User: How does this starting nanobody sit on its target, the ribosomal silencing factor RsfS from Chrysiogenaceae?

Target: MKSSELLERIHQLADEKHAADVKALELAGVSSFADYFYICTAQSARQAQAIADHIRETVKKEAGVSVLGAEGYDTGEWVLLDFGDIIVHIFSPQLREYYRLESLWEGAPEVNFEVSSSEHRQDPQ

Starting design: QVQLQESGGGLVQAGGSLRLSCAASGTISSFYFMGWYRQAPGKERELVAGIIKGVPPGYADSVKSRFTISRDNAKNTVYLQMNSLKPEDTAVYYCAAFSYSNLLDLYWGQGTQVTVSS

A model of the two together, with the target as the first chain:
Amino acid sequence: MKSSELLERIHQLADEKHAADVKALELAGVSSFADYFYICTAQSARQAQAIADHIRETVKKEAGVSVLGAEGYDTGEWVLLDFGDIIVHIFSPQLREYYRLESLWEGAPEVNFEVSSSEHRQDPQ
Amino acid sequence: QVQLQESGGGLVQAGGSLRLSCAASGTISSFYFMGWYRQAPGKERELVAGIIKGVPPGYADSVKSRFTISRDNAKNTVYLQMNSLKPEDTAVYYCAAFSYSNLLDLYWGQGTQVTVSS
């Protein structure tokens, strides 16, 4: 499975658990680095854990891909899932604002996802 | 406990270079994030550069191409090479680290002064 396809699936799974303020960044680097940074916000520790569980379990089932590392699950304030080619961050609103970690890669190309069945947008002309 | 110790600050002419070092000590053998914040008088602390495991180094736009961050994982030490320094870079530079298991406990160094004269 290509990392771009895995990223799209990860987004669908996060969206199913109502992850907010999604930002996905394409990282240009050497071959030993991740290809994508996926960042989202969960409004509670329980939601962060639910997002993390849904992603980890479903990706394992569907693609046979296990996380290489997972951190911060117990507190749910900042959860990291490391899939190697994709690094997933689930922040509380407070920690996302406090650290502003994504600002270090603001110049990176942002990945735009296709419209999902749960996302409807009307753009009047 | 974990201690962060910065070194390498000082006074330098505009256009000059400095290299900051930050060594971690204590019981934490690896950090998820190590990086540099800076704070000029009367301004808010801003994130300058950082390293996250498995991710290319990141930089604030104001220092991109002039600053280079690197990490020696065996020594838990982070370096900030600062080239083409400008008076706007004058600030106290703070090393910061987050551990994997306690992301609410940000570890800070005591800061090192960098002064760039025109």

Advisor: The structures and binding changes here are all computed, and none is confirmed by measurement. Numbering is sequential along each chain, without an antibody scheme.

The binder's CDR2 loop lies against target Leu27, Phe33 and Trp105. In CDR1, Tyr32 rests on target Trp78 and Leu80 and hydrogen-bonds to His89, while CDR3 reaches target Glu71, Trp78 and Tyr99. This design is the first reference, meaning the best so far, on which each variant is built.

User: I'm curious whether tyrosines in place of Gly50 and Ile52, with leucine in place of Gly54, hold the target more firmly.

Advisor: No, far less firmly, by prediction. No reliable pose emerges. Ile52 originally meets target Leu101 and Trp105, so added bulk may crowd CDR2, though no single substitution can be blamed.

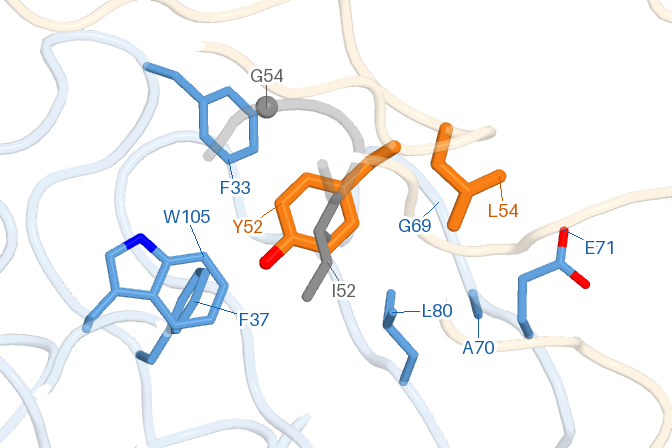
Tyrosine in place of Ile52 and leucine in place of Gly54 near target Phe33 and Trp105, with old side chains gray, new ones orange and target residues blue. Throughout, dashed lines are the polar contacts of just the one model drawn; some don't hold up in repeat predictions, and the text doesn't count them.

User: Does the variant with aspartate in place of Val55, leucine in place of Pro56 and arginine in place of Leu106 bind more tightly?

Advisor: Yes, predicted binding is far tighter, making this the reference. Leu56 reaches a hydrophobic patch of target Leu27, Val30, Phe37 and Trp105, while Asp55 gives up valine's packing. Arg106 adds contact with target Trp78 and a hydrogen bond to Tyr99, and binder Lys53 gains a salt bridge to target Asp82. Either loop could supply the gain.

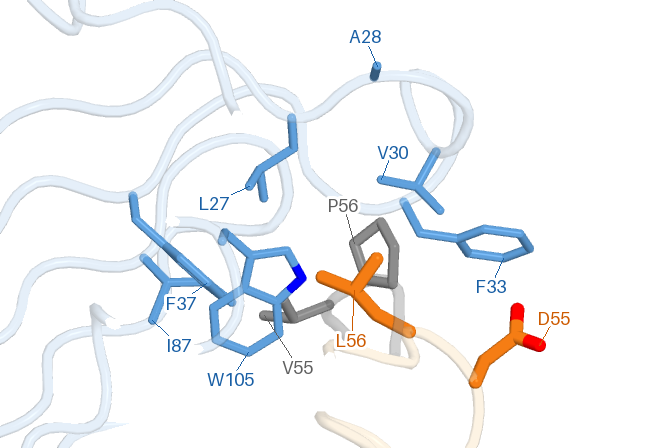
Leucine in place of Pro56 and aspartate in place of Val55, near target Leu27, Phe37 and Trp105.

User: True or false: methionine in place of binder Phe33, histidine in place of Gly50 and tyrosine in place of Ser101 weaken binding.

Advisor: True, predicted binding is much weaker. In the reference, binder Phe33 touches target Leu101, and Ser101 bonds through its backbone to target Glu71 and Gly72. Without a dependable pose, their replacements' contacts are unknown.

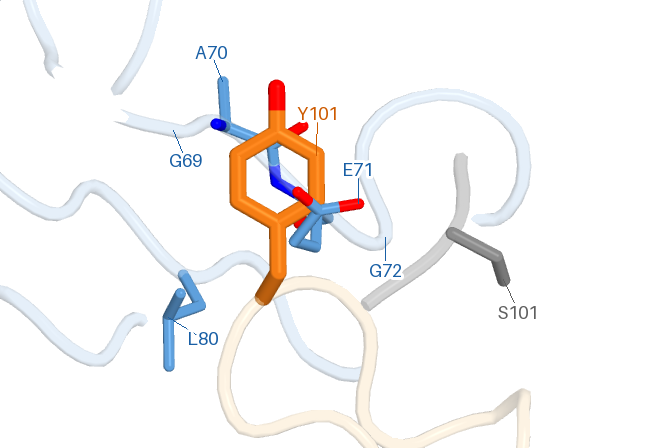
Tyrosine in place of Ser101, overlaid on the reference pose near target Glu71 and Gly72.

User: Do arginine in place of Lys53 and glutamate in place of Ser101 give a firmer hold?

Advisor: No, the modelled hold is less firm. Arg53 keeps the salt bridge and adds hydrogen bonds to the target backbone at Phe33 and Gly84. However, Glu101 loses serine's backbone bonds and may repel target Glu71, which could outweigh those additions.

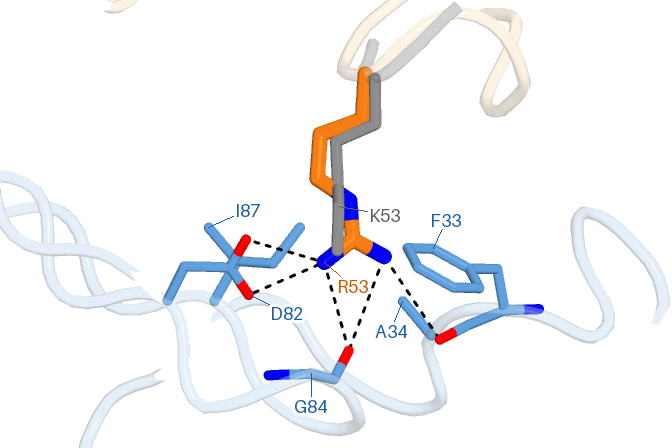
Arginine in place of Lys53, near target Phe33, Asp82 and Gly84.

User: Is binding tighter with valine in place of Tyr32, leucine in place of Asp55 and arginine in place of Asn102?

Advisor: No, it is predicted to be far looser. Leu55 enters the hydrophobic patch, but its neighbours Leu56 and Pro57 lose contacts with target Trp105. Val32 cannot make tyrosine's hydrogen bond to target His89, and Arg102 loses a backbone bond to target Gly72.

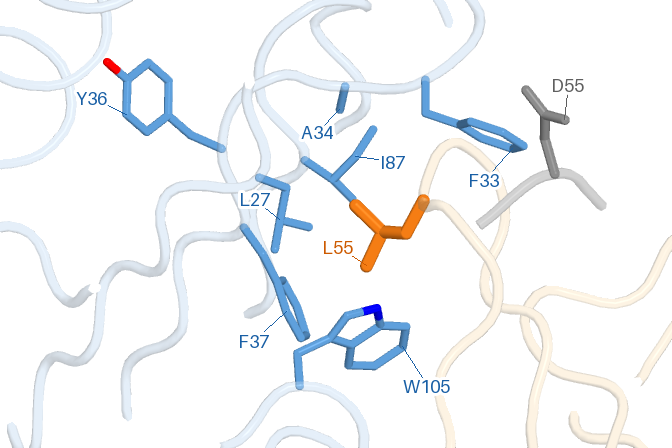
Leucine in place of Asp55 near target Leu27, Phe37 and Trp105, with the old binder overlaid on the new pose.

User: True or false: arginine in place of Lys53 and phenylalanine in place of Tyr59 weaken binding.

Advisor: False; predicted binding barely shifts, so the reference stays. Phe59 preserves the backbone bond to target Leu104. Arg53 adds hydrogen bonds, but lysine already supplies the salt bridge, perhaps leaving little to gain.

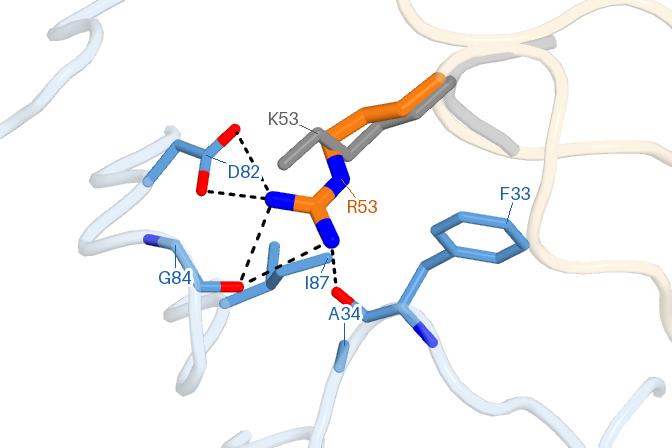
Arginine in place of Lys53, near target Asp82, Gly84 and Ile87.

User: Would threonine in place of Gly58 and methionine in place of Tyr100 hold the target more firmly?

Advisor: No, much less firmly in the prediction, which cannot place the binder reliably. Gly58 skims target Leu104 and Trp105 and may lack room for threonine, but replacing Tyr100, which lies against target Glu71, could also matter.

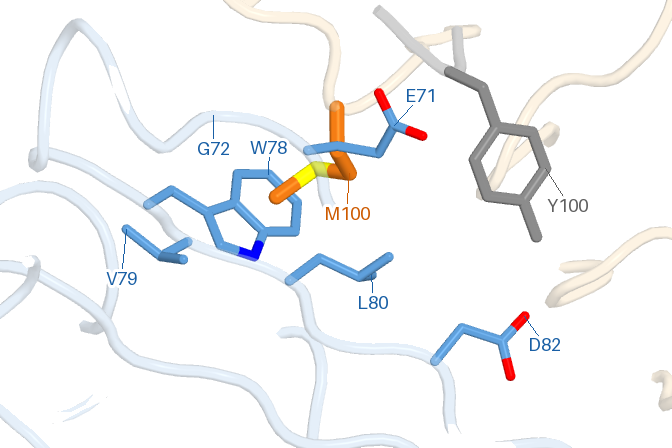
Methionine in place of Tyr100, overlaid on the reference pose near target Glu71 and Trp78.

User: Do histidine in place of Lys53, phenylalanine in place of Gly58 and asparagine in place of Ser101 tighten binding?

Advisor: No, computed binding is far weaker, with no trustworthy pose. Histidine, shorter and mostly neutral, is probably a poor partner for target Asp82, and position 58 again gains bulk.

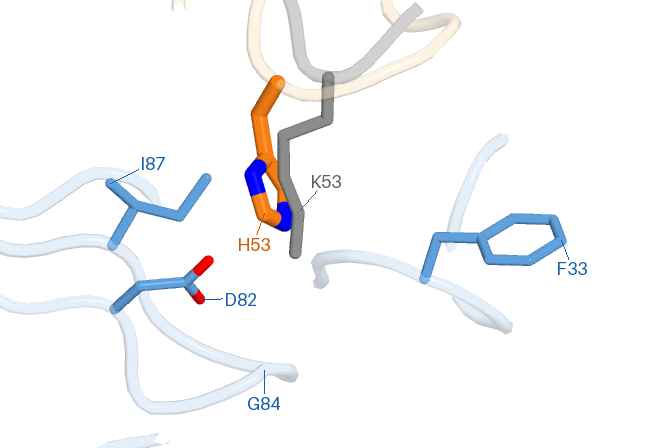
Histidine in place of Lys53, overlaid on the reference pose near target Asp82.

User: True or false: glycine in place of Ser99 and proline in place of Tyr100 make a weaker binder.

Advisor: False, it is predicted to be stronger and becomes the reference. Tyrosine rests only on target Glu71, whereas Pro100 also meets Trp78 and Leu80. Gly99 hardly touches the target, much like serine, but may help the loop accommodate proline's compact ring.

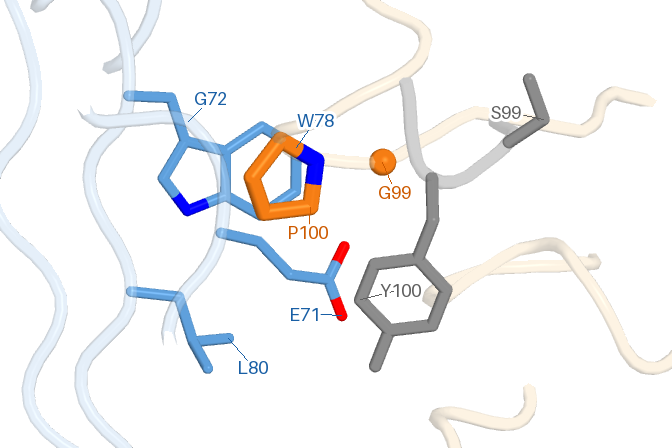
Proline in place of Tyr100 and glycine in place of Ser99 near target Trp78 and Leu80, with the old binder overlaid on the new pose.

User: I wonder whether valine in place of Ile52, arginine in place of Lys53 and glutamine in place of Leu56 firm up binding.

Advisor: No, expected binding is about as firm, and the reference stays. Lys53 in this reference only grazes target Glu71, and arginine restores the bridge to target Asp82. Polar Gln56, though, loses target Val30, Phe37 and Trp105, so the effects may cancel.

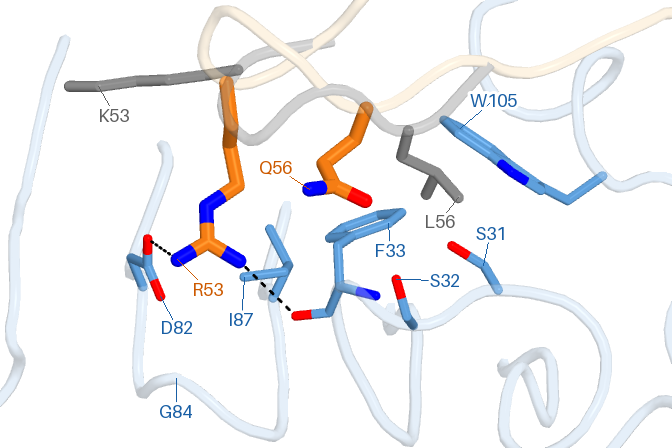
Glutamine in place of Leu56 and arginine in place of Lys53, near target Phe33, Asp82 and Trp105.

User: Does the variant with isoleucine in place of Phe98 and methionine in place of Gly99 bind more tightly?

Advisor: No, far less tightly, as modelled. Ile98 still meets target Trp78 and Tyr99, and Met99 finds no lasting contact. Binder Tyr32 loses target Leu80 and His89 for other partners, suggesting a costly rearrangement.

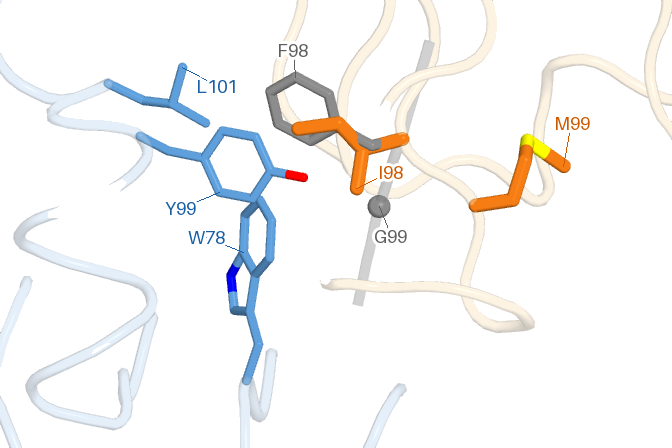
Isoleucine in place of Phe98 and methionine in place of Gly99, near target Trp78 and Tyr99.

User: True or false: tyrosine in place of Gly50, glycine in place of Leu56 and phenylalanine in place of Tyr59 weaken binding.

Advisor: True, predicted binding falls sharply, and the pose is uncertain. Plausible causes are removing leucine from the hydrophobic patch and crowding position 50, beside target Leu104.

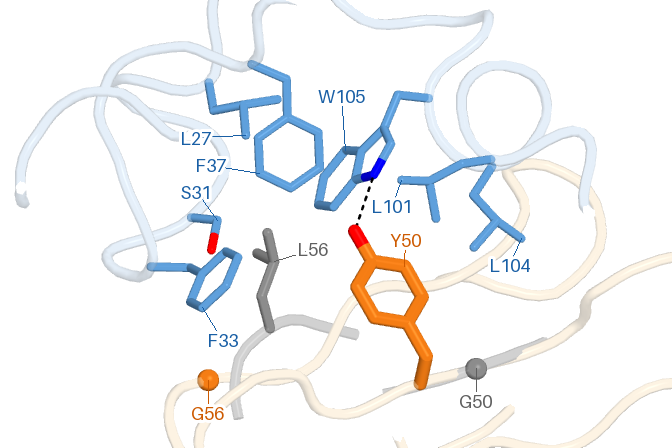
Glycine in place of Leu56 and tyrosine in place of Gly50, near target Phe37, Leu104 and Trp105.

User: Is the target held more firmly with alanine in place of Gly58 and tyrosine in place of Gly99?

Advisor: No, the computed hold is far weaker. Ala58 gains packing against target Leu104 and Trp105, yet binder Leu56 loses target Phe37 and Trp105. Even a methyl group may displace CDR2, although the new tyrosine, which only brushes the target, could share the blame.

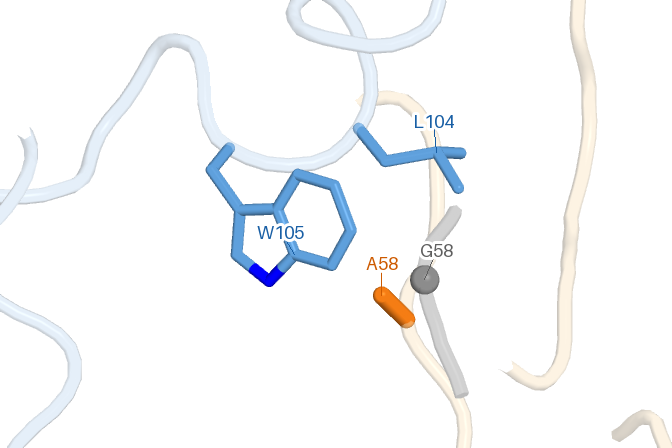
Alanine in place of Gly58, near target Leu104 and Trp105.

User: Do tyrosine in place of binder Phe33 and valine in place of Gly54 tighten binding?

Advisor: No, predicted binding is much looser. Tyr33 keeps target Leu101 but loses Leu104, and position 54 has no stable contact either way. These small changes don't explain so large a drop.

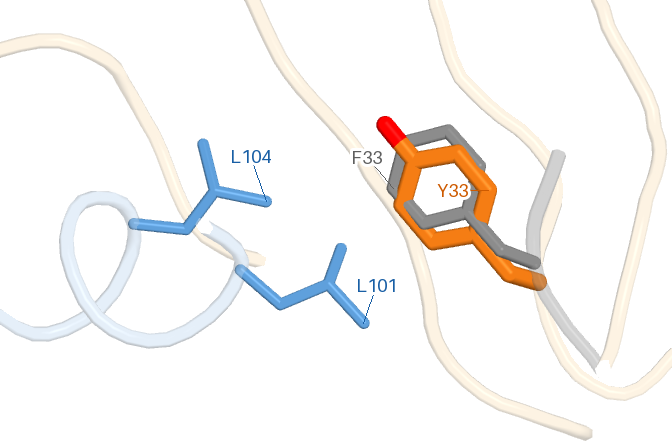
Tyrosine in place of binder Phe33, near target Leu101 and Leu104.

User: True or false: on the current reference, arginine in place of Lys53 and phenylalanine in place of Tyr59 weaken binding.

Advisor: False, predicted binding strengthens, and this becomes the reference. Arg53 bridges to target Asp82, lies against Ile87 and bonds to the target backbone at Phe33 and Gly84. Phe59 keeps its backbone bond. The same pair is neutral on the earlier reference, so it may help here because lysine no longer makes the salt bridge.

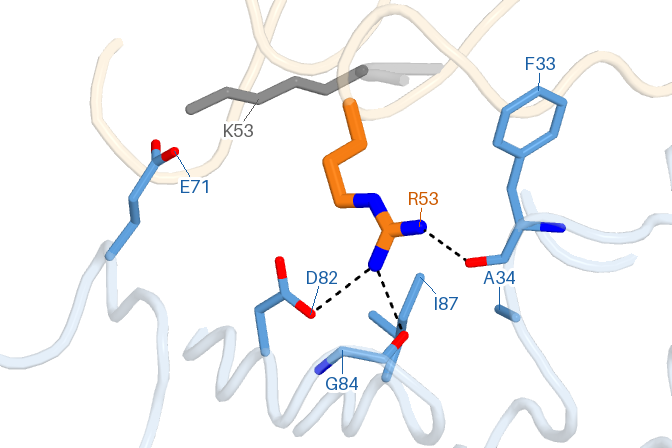
Arginine in place of Lys53, near target Glu71, Asp82 and Gly84.

User: Would leucine in place of binder Phe33, asparagine in place of Asp55 and tyrosine in place of Phe98 give a firmer hold?

Advisor: No, a far weaker one is predicted. The two phenylalanines cover target Leu101, Trp78 and Tyr99 and may need their exact shapes, but no convincing pose emerges to show the cause.

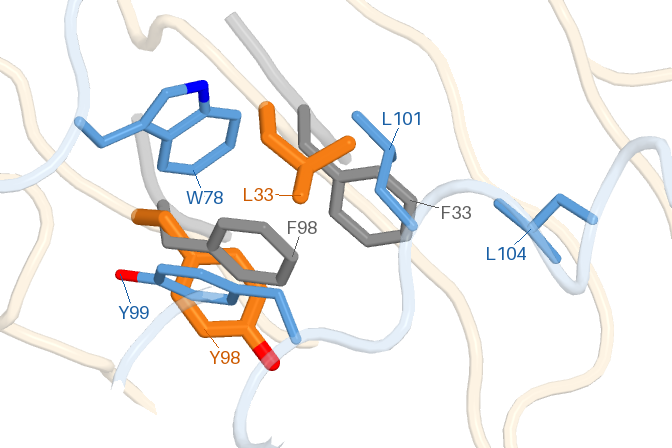
Tyrosine in place of Phe98 and leucine in place of binder Phe33, near target Trp78, Tyr99 and Leu101.

User: Which design is best overall, and what does this target want?

Advisor: The best carries Arg53, Asp55, Leu56, Phe59, Gly99, Pro100 and Arg106, and is predicted to bind far better than the start, with a confidently modelled interface.

Final design: QVQLQESGGGLVQAGGSLRLSCAASGTISSFYFMGWYRQAPGKERELVAGIIRGDLPGFADSVKSRFTISRDNAKNTVYLQMNSLKPEDTAVYYCAAFGPSNLLDRYWGQGTQVTVSS

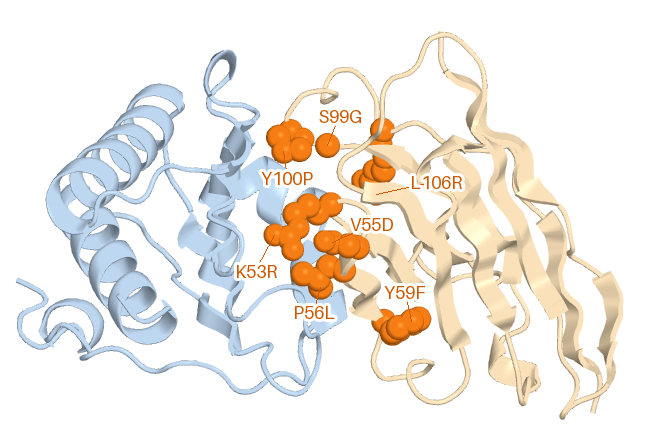
The final complex, with the target pale blue, the binder pale orange and side chains differing from the start as orange spheres.

The predictions favor hydrophobic side chains at binder positions 52 and 56, facing the target's patch around Phe37 and Trp105. They favor aromatic Tyr32 and Phe98 with compact Pro100 around target Trp78, and binder Phe33 against target Leu101. Long, positive side chains suit position 53, paired with target Asp82, and position 106, beside target Tyr98 and Tyr99.

They disfavor enlarging binder glycines 50, 54, 58 and 99, placing an acid at 101, or replacing the aromatics at 32, 33 and 98. Because the substitutions come in groups, each preference is an inference. Overall, the predictions favor new contacts that leave the main existing ones intact.